Scientist: The target is corrinoid adenosyltransferase from the Microgenomates group.
Target sequence: MPIYTRTGDDGTTGLCGGKRIFKSDLIVDAYGTLDECTSYLGLVTTKKIEKQDRLLITQIQKDMYAIMGFLAGANLDLHSLGEHIVSFEDKIDASEKKLPRLKNFILPQGAEISVQFHISRTVCRRAERAMITYVRTSKHLFTDHRFLMVVRYINRLSDLLFTLARVYNTREEKIASI
Starting binder sequence: MLTYAEQFKAAAEKIKELEVKDEWADLLNEIFLDGEASGENTPEIQKMYKNWAELANDLYNKYKKYPDFRFH

Folding the sequences together gives this model.
Amino acid sequence: MPIYTRTGDDGTTGLCGGKRIFKSDLIVDAYGTLDECTSYLGLVTTKKIEKQDRLLITQIQKDMYAIMGFLAGANLDLHSLGEHIVSFEDKIDASEKKLPRLKNFILPQGAEISVQFHISRTVCRRAERAMITYVRTSKHLFTDHRFLMVVRYINRLSDLLFTLARVYNTREEKIASI
Amino acid sequence: MLTYAEQFKAAAEKIKELEVKDEWADLLNEIFLDGEASGENTPEIQKMYKNWAELANDLYNKYKKYPDFRFH
Repeated sequence: MPIYTRTGDDGTTGLCGGKRIFKSDLIVDAYGTLDECTSYLGLVTTKKIEKQDRLLITQIQKDMYAIMGFLAGANLDLHSLGEHIVSFEDKIDASEKKLPRLKNFILPQGAEISVQFHISRTVCRRAERAMITYVRTSKHLFTDHRFLMVVRYINRLSDLLFTLARVYNTREEKIASI
Repeated sequence: MLTYAEQFKAAAEKIKELEVKDEWADLLNEIFLDGEASGENTPEIQKMYKNWAELANDLYNKYKKYPDFRFH
């Protein structure tokens, strides 16, 4: 199924510096970034982590494949993502009660598992940016509740991954305020 | 009493204040332009403004509470 629409364009977006960008390139970037993120999360599951966190990561990987299917044009019911967003928020809140309050930025270094969570977080952030850029070129998505849910999911997932990176790090390094 | 369009615009301005979420600010601007282009205030447009404003406010409140997330 073609990724672009029949709504009167050639599958490109407006000019930026005299060069057109295909909408299919933007969605492929989002799709590929999600795939990359789930691969890094796969590496996390090979390490010694709490069983409940391993189950959470596996559920995230399944959600991300569902999201990739949705972006590829599958007509999917993404209802469960709402419940999973809430579970991320609960996990973040519970973890924050046990973590030192941040007064400064922290470096993404320390325990190997923490660095792997940070890598996953930054890839998740890149996917968010790619999806935001794509939706700007596809106004029909402004009212698509499923797409709004996907954006909320990806945004909150990056917060969860930041929190998990902190939870599993035995040596946080702080820097001065920026 | 603020309309949903006014609530949306207020939320969009808060995101602009973050200065590190430029892609969000651009998106919210495009949503506003699209919603106002017809001159109609349909229930679908009102729902669009409501839903995106809620997301923007949630994002803003989090980055206000956790400033480090703005750079991650």
The structures here are predicted, and every verdict on binding comes from a computational model that scores those predicted interfaces, so nothing has been measured. The first step is D34E. Asp34 sits on the binder's helix 2 and packs against the target's Lys139 and Phe142. Is the interaction with the target likely to be reinforced by this edit?

Colleague: Yes, likely reinforced, by a plain margin in the predictions. Glu34 keeps both neighbors, Lys139 and Phe142. It carries the same negative charge on a side chain one carbon longer, which may suit a spot beside a lysine. Contacts elsewhere also move, including a new salt bridge from the binder's Lys65 to the target's Asp93, so the gain may not be purely local. D34E joins the working design.

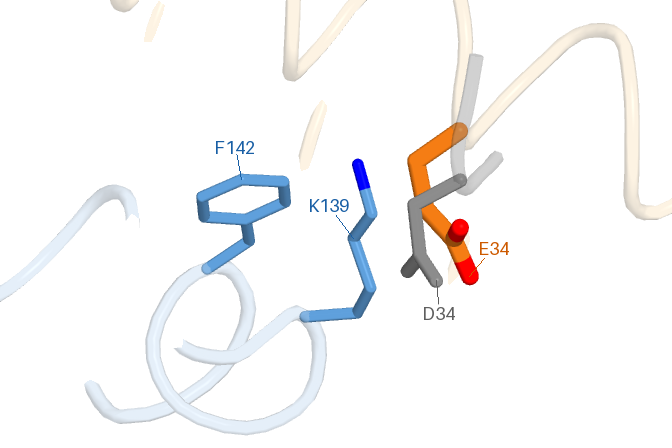
Close-up of D34E, with the old side chain in gray, the new one in orange, and the target's Lys139 and Phe142 in blue. These views use one predicted model apiece and draw its polar contacts as dashes; the text counts only contacts that most of the models share.

Scientist: The next step is F71V, on helix 4. Phe71 packs against the target's Phe105, ring near ring. Does the edit weaken or strengthen the binder's predicted grip?

Colleague: Neither; the predicted grip is essentially unchanged. Val71 still packs against Phe105. A smaller greasy side chain apparently serves about as well here, though contacts shift elsewhere too: Lys62 gains some, while Glu23 loses its salt bridge with the target's Arg125. With no gain to bank, the working design keeps Phe71.

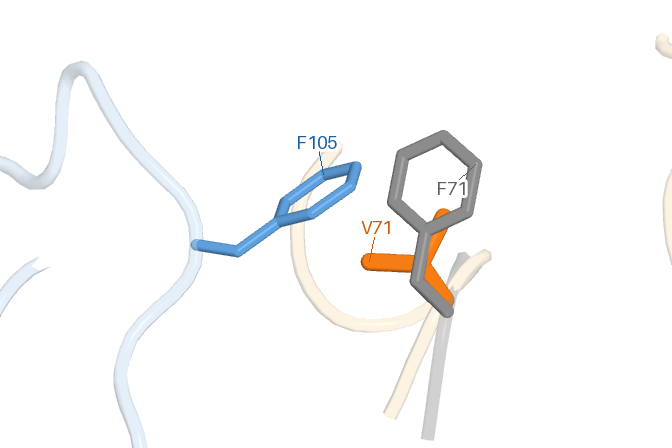
Close-up of F71V beside the target's Phe105.

Scientist: Now L27Y. Leu27 is on helix 2, where it packs against the target's Ile132 and Arg136. Is the tyrosine variant predicted to bind more strongly than the working design?

Colleague: No, weaker, and plainly so in the model. Tyr27 actually touches more of the target, adding Val135 and Leu141 to the original pair. But the binder shifts in its predicted pose, and Glu23 loses its salt bridge with Arg125. The likely reason is size: the larger ring seems to need room that leucine doesn't. Leu27 stays.

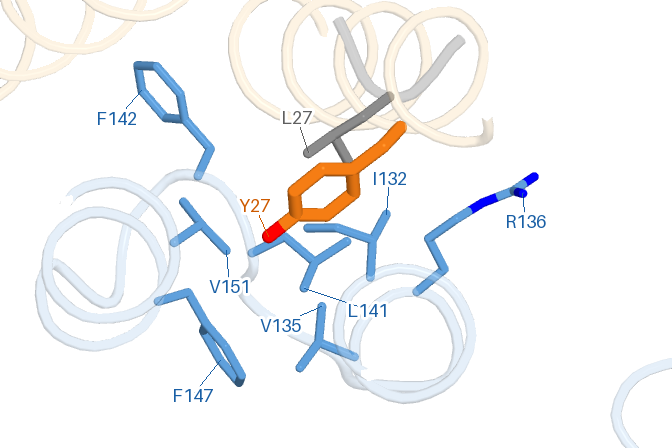
Close-up of L27Y, with the target's Ile132, Val135, Arg136, Leu141, Phe142, Phe147 and Val151.

Scientist: Suppose K62W were introduced. Lys62 lies near the end of helix 3 and packs along the target's Arg156, even though both are positively charged. What would happen to binding?

Colleague: It would probably weaken, and by a large margin. The model can't place this variant against the target with any confidence, so there are no new contacts to interpret. Tryptophan is bulky and uncharged, and one or both of those traits may be the trouble. The working design keeps Lys62.

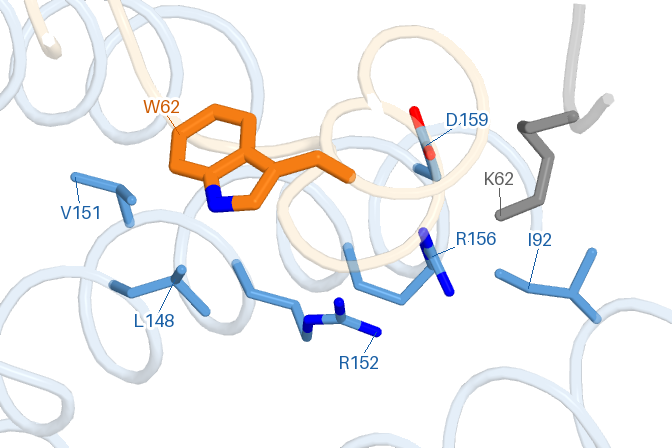
Close-up of K62W, the variant laid onto the earlier design's pose, with the target's Ile92, Leu148, Val151, Arg152, Arg156 and Asp159.

Scientist: L55E is next. Leu55, in the middle of helix 3, packs against the target's Arg152. A glutamate there would face a positive charge. Is it an upgrade?

Colleague: No, a downgrade according to the predictions, and a plain one. Glu55 does form the salt bridge with Arg152 and still packs against it. Meanwhile, Trp24 on helix 2 loses its hydrogen bond to the target's Glu128. My inference is that the new charge pair doesn't repay the loss of a greasy side chain. Leu55 stays.

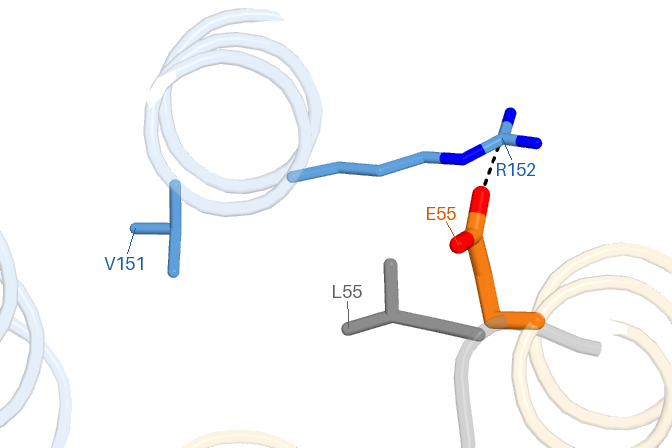
Close-up of L55E, with the target's Val151 and Arg152.

Scientist: How does E44Y compare with the working design in predicted affinity? Glu44 is at the start of helix 3 and has only a marginal contact with the target's Thr143.

Colleague: It falls plainly short of the working design. On paper, Tyr44 does more than Glu44: it packs against Thr143, and its side chain hydrogen-bonds to the backbone of the target's Lys139. However, the whole pose shifts, and Lys65 loses its salt bridge with Asp93. The bulk of tyrosine may be what moves the binder, at a cost greater than the local gain. Glu44 stays.

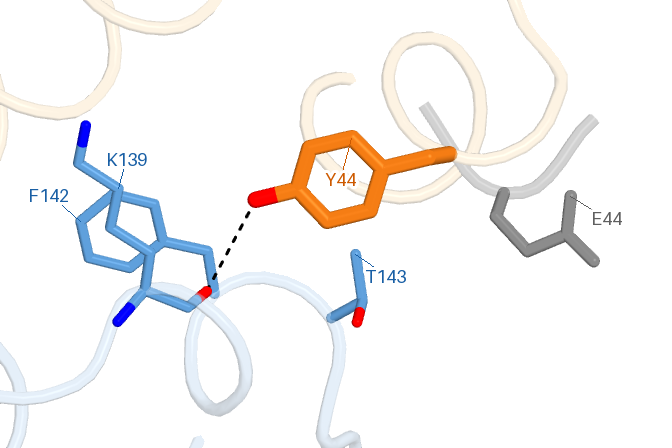
Close-up of E44Y, with the target's Lys139, Phe142 and Thr143.

Scientist: Back to position 27 with L27K. The leucine still packs against Ile132 and Arg136 of the target. Is a lysine likely to reinforce the interaction?

Colleague: No, likely undermined, and severely. The model finds no placement for this variant that it trusts. Lysine would bring a positive charge to a site lined by greasy Ile132 and positively charged Arg136, which is probably a poor match on both counts. Leu27 remains.

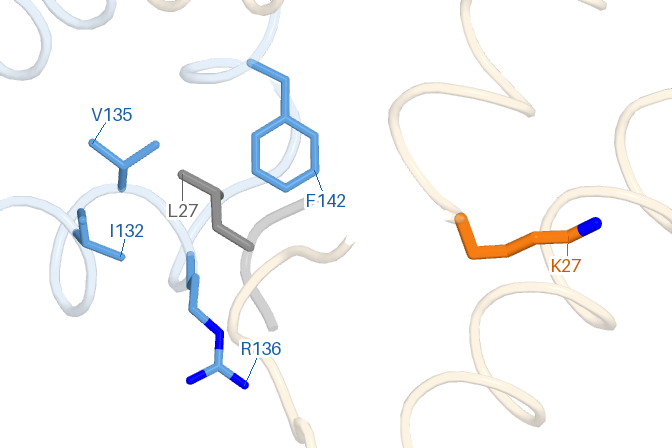
Close-up of L27K, the variant laid onto the earlier design's pose, with the target's Ile132, Val135, Arg136 and Phe142.

Scientist: K62R is a gentler edit at position 62, since it keeps the positive charge. Lys62 packs along Arg156 of the target. Does arginine weaken or strengthen the predicted grip?

Colleague: It weakens it, plainly, though less than tryptophan does at the same position. Arg62 still lies along Arg156 and adds a salt bridge with the target's Asp159. Against that, the binder's Tyr66 loses its hydrogen bond to Asp93 and its packing on Ile92. Arginine is larger than lysine, and that may disturb the neighboring contacts. Lys62 stays.

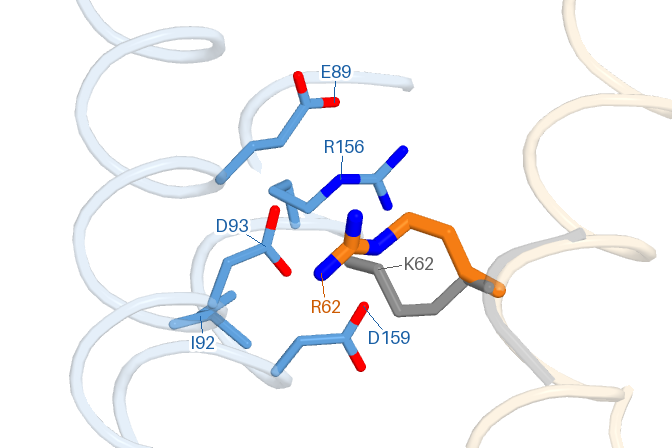
Close-up of K62R, with the target's Glu89, Ile92, Asp93, Arg156 and Asp159.

Scientist: M48V, on helix 3. Met48 packs against the target's Phe142 and Thr143. Is the valine variant a stronger predicted binder than the working design?

Colleague: No, far weaker. Val48 keeps Thr143 but no longer reaches Phe142, the pose shifts, and Glu23 loses its salt bridge with Arg125. Methionine is long, unbranched and flexible, while valine is short and branched, so the likely problem is a poorer fit against the target. Met48 stays.

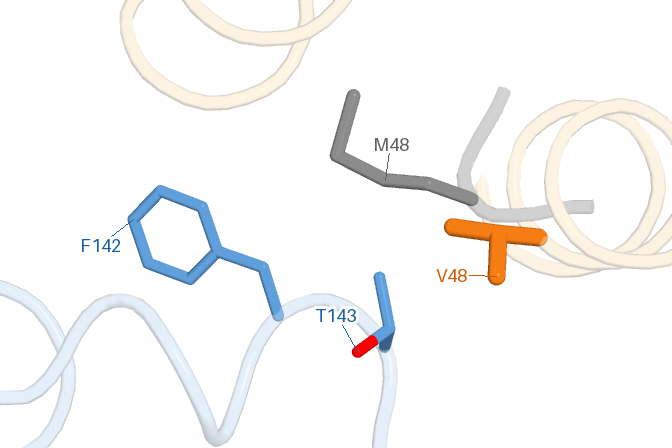
Close-up of M48V, with the target's Phe142 and Thr143.

Scientist: Suppose L27F were introduced. Phenylalanine is greasy like leucine, which packs against Ile132 and Arg136, and it has no hydroxyl or charge. What would happen to binding?

Colleague: It would probably weaken, by a large margin. Phe27 keeps both contacts and adds Phe142, so its own neighbors don't explain the result. Elsewhere, Glu23 stops packing against Ile132 and Lys62 loses touch with Arg156. As with tyrosine, a ring may simply be too large here, but that is only an inference. Leu27 holds its place.

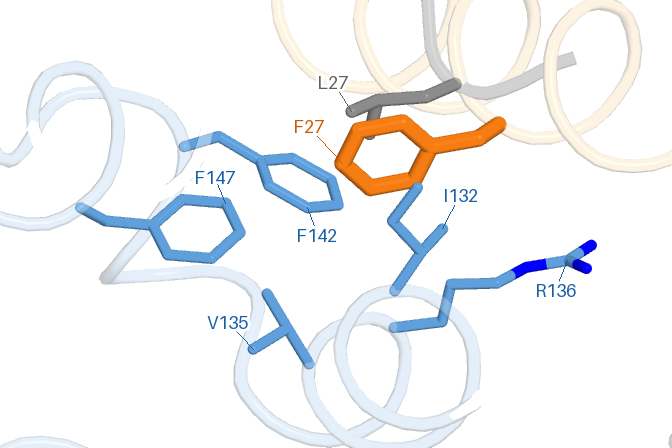
Close-up of L27F, with the target's Ile132, Val135, Arg136, Phe142 and Phe147.

Scientist: And M48L? Leucine is closer in size to methionine than valine is, and the contacts at stake are again Phe142 and Thr143. Is it an upgrade?

Colleague: No, a large downgrade in the predictions. Leu48 still packs against both residues, so simply keeping those contacts isn't enough. Glu23 again loses its salt bridge with Arg125. Leucine is branched, as valine is, so the straight, flexible shape of methionine may be what matters. Met48 stays.

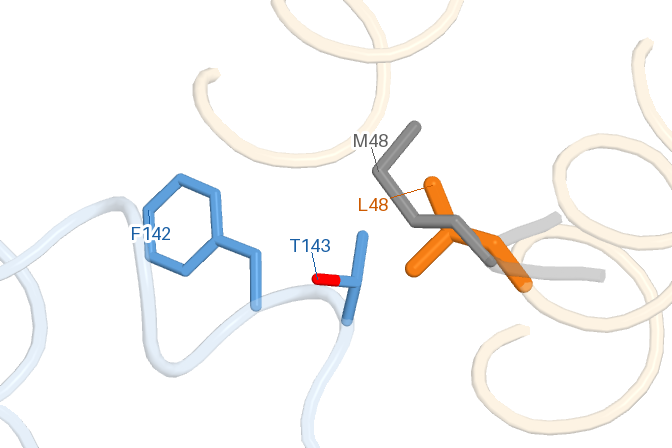
Close-up of M48L, with the target's Phe142 and Thr143.

Scientist: How does K65W compare with the working design in predicted affinity? Lys65, near the end of helix 3, forms a salt bridge with the target's Asp93.

Colleague: It falls plainly short. Trp65 makes no lasting contact with the target, and the neighboring Tyr66 loses its packing on Ile92. The simplest inference is that an uncharged side chain can't replace lysine's attraction to Asp93. Lys65 stays.

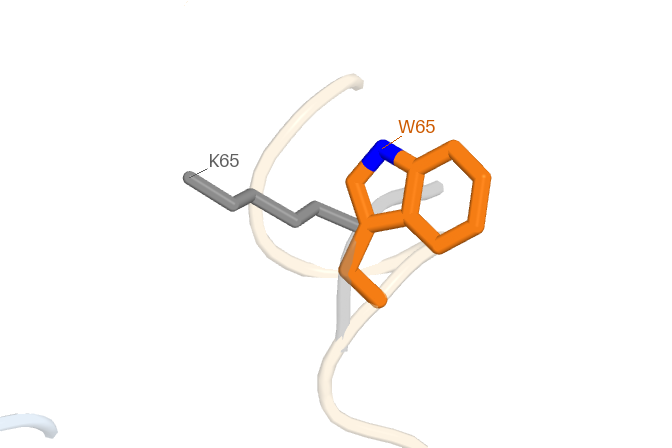
Close-up of K65W, with the old binder laid onto the new pose and no target residue near enough to be drawn.

Scientist: D68S, at the start of helix 4. Asp68 packs against the target's Leu102 and has no salt bridge there. Is the interaction likely to be reinforced?

Colleague: Yes, likely reinforced, by a plain margin. Ser68 packs against Leu102 just as Asp68 does, and no other contact changes. Serine is smaller and uncharged, so the benefit may come from removing a negative charge beside a greasy residue. D68S enters the working design alongside D34E.

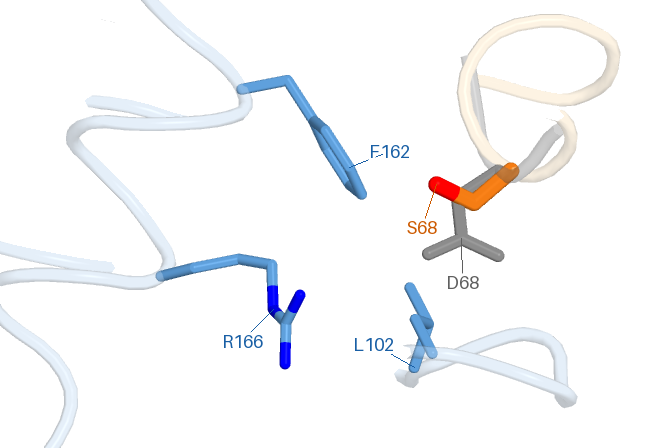
Close-up of D68S, with the target's Leu102, Phe162 and Arg166.

Scientist: Next is E23R, which reverses a charge on helix 2. Glu23 packs against the target's Arg129 and Ile132 but sits close to Glu128, a like charge. Does the edit weaken or strengthen the predicted grip?

Colleague: It weakens it, by a large margin. Arg23 gains a salt bridge with Glu128 and keeps its packing on Arg129 and Ile132. But it now crowds two positive charges, Arg125 and Arg129, and that repulsion probably outweighs the single new attraction. Glu23 stays.

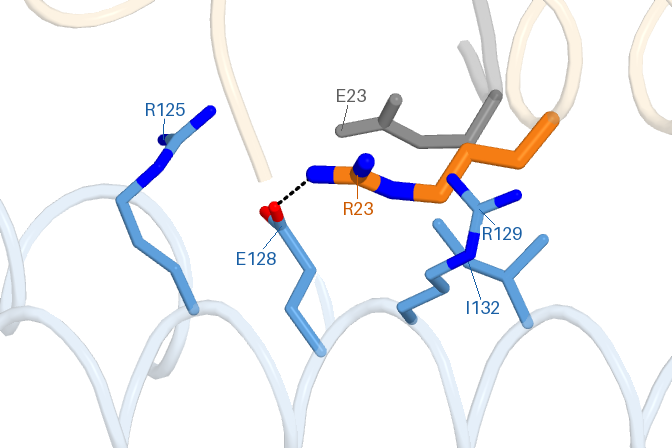
Close-up of E23R, with the target's Arg125, Glu128, Arg129 and Ile132.

Scientist: E36L, at the far end of helix 2. Glu36 has no lasting contact with the target. Is the leucine variant a stronger predicted binder than the working design?

Colleague: No, far weaker. Leu36 doesn't settle against the target either, so the cause isn't visible at the position itself. Other contacts do change: Lys65 loses its salt bridge with Asp93, and Trp52 loses its packing on Val135. Why an edit at position 36 would lead to that, the contacts don't say. Glu36 stays.

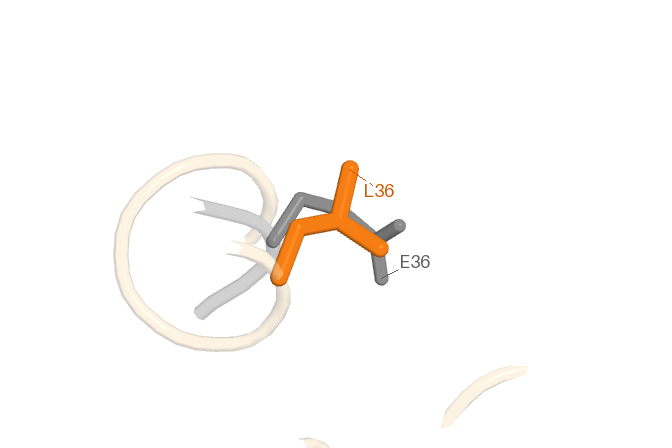
Close-up of E36L, with no target residue near enough to be drawn.

Scientist: Suppose D58E were introduced on helix 3. Asp58 forms salt bridges with the target's Arg152 and Arg156, while sitting near the like charge of Glu89. What would happen to binding?

Colleague: It would likely improve, by a plain margin. Glu58 keeps both salt bridges and also the awkward closeness to Glu89. The charge is the same and the side chain one carbon longer, which may let it serve the two arginines better, though the listed contacts at this position are identical. D58E is carried forward.

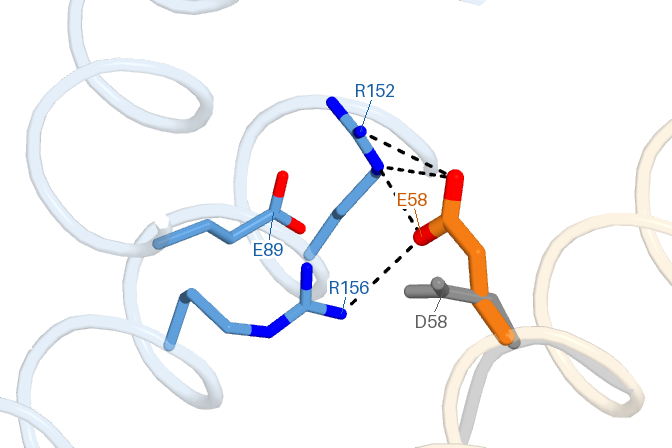
Close-up of D58E, with the target's Glu89, Arg152 and Arg156.

Scientist: Where does that leave the working design?

Colleague: This is the best design overall, with D34E, D68S and D58E together. It is predicted to bind far better than the starting binder, and the model is confident in its interface.
Final design: MLTYAEQFKAAAEKIKELEVKDEWADLLNEIFLEGEASGENTPEIQKMYKNWAELANELYNKYKKYPSFRFH

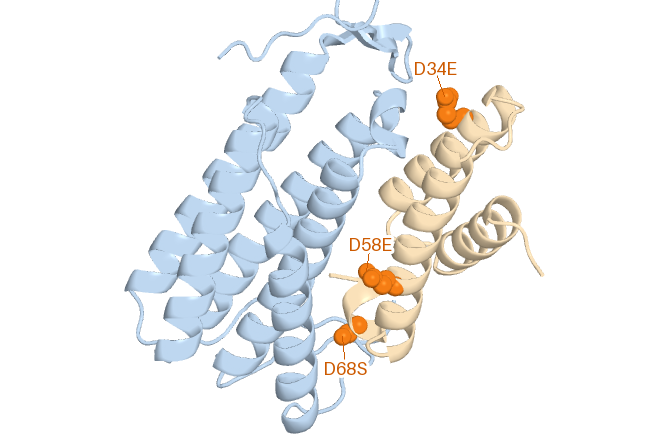
The whole final complex, with the target in pale blue, the binder in pale orange, and the side chains that differ from the start shown as orange spheres.

Scientist: What does this target want from a binder?

Colleague: The predictions favor a greasy center with well-placed charges around it. At the center, Leu27 faces Ile132, Val135 and Arg136, and Met48 faces Phe142 and Thr143. Tyrosine, phenylalanine and lysine all lose at 27, as do valine and leucine at 48, so these two positions appear to want exactly the side chains they have. Leu55 should stay greasy, even with Arg152 in reach. Trp24 and Trp52 also pack into this surface, but neither has been varied.

Scientist: And the charges?

Colleague: The target presents many arginines, so acids suit the binder's positions 23, 34 and 58. At 34 and 58, glutamate is predicted to beat aspartate. Lysine is favored at 65, opposite Asp93, and at 62, near Asp159, where both arginine and tryptophan do worse. At the edge, position 68 prefers a small, neutral serine to aspartate beside Leu102, while 71 accepts either phenylalanine or valine against Phe105.

Scientist: What should a designer avoid?

Colleague: Three things, on these predictions: positive charge facing the arginines around position 23, extra bulk at 27, 44 or 62, and the assumption that a new contact means a better binder. Several edits here gain a salt bridge or a hydrogen bond and still lose overall. Position 36 adds a caution, since a residue that doesn't touch the target can still matter, for reasons the contacts leave open.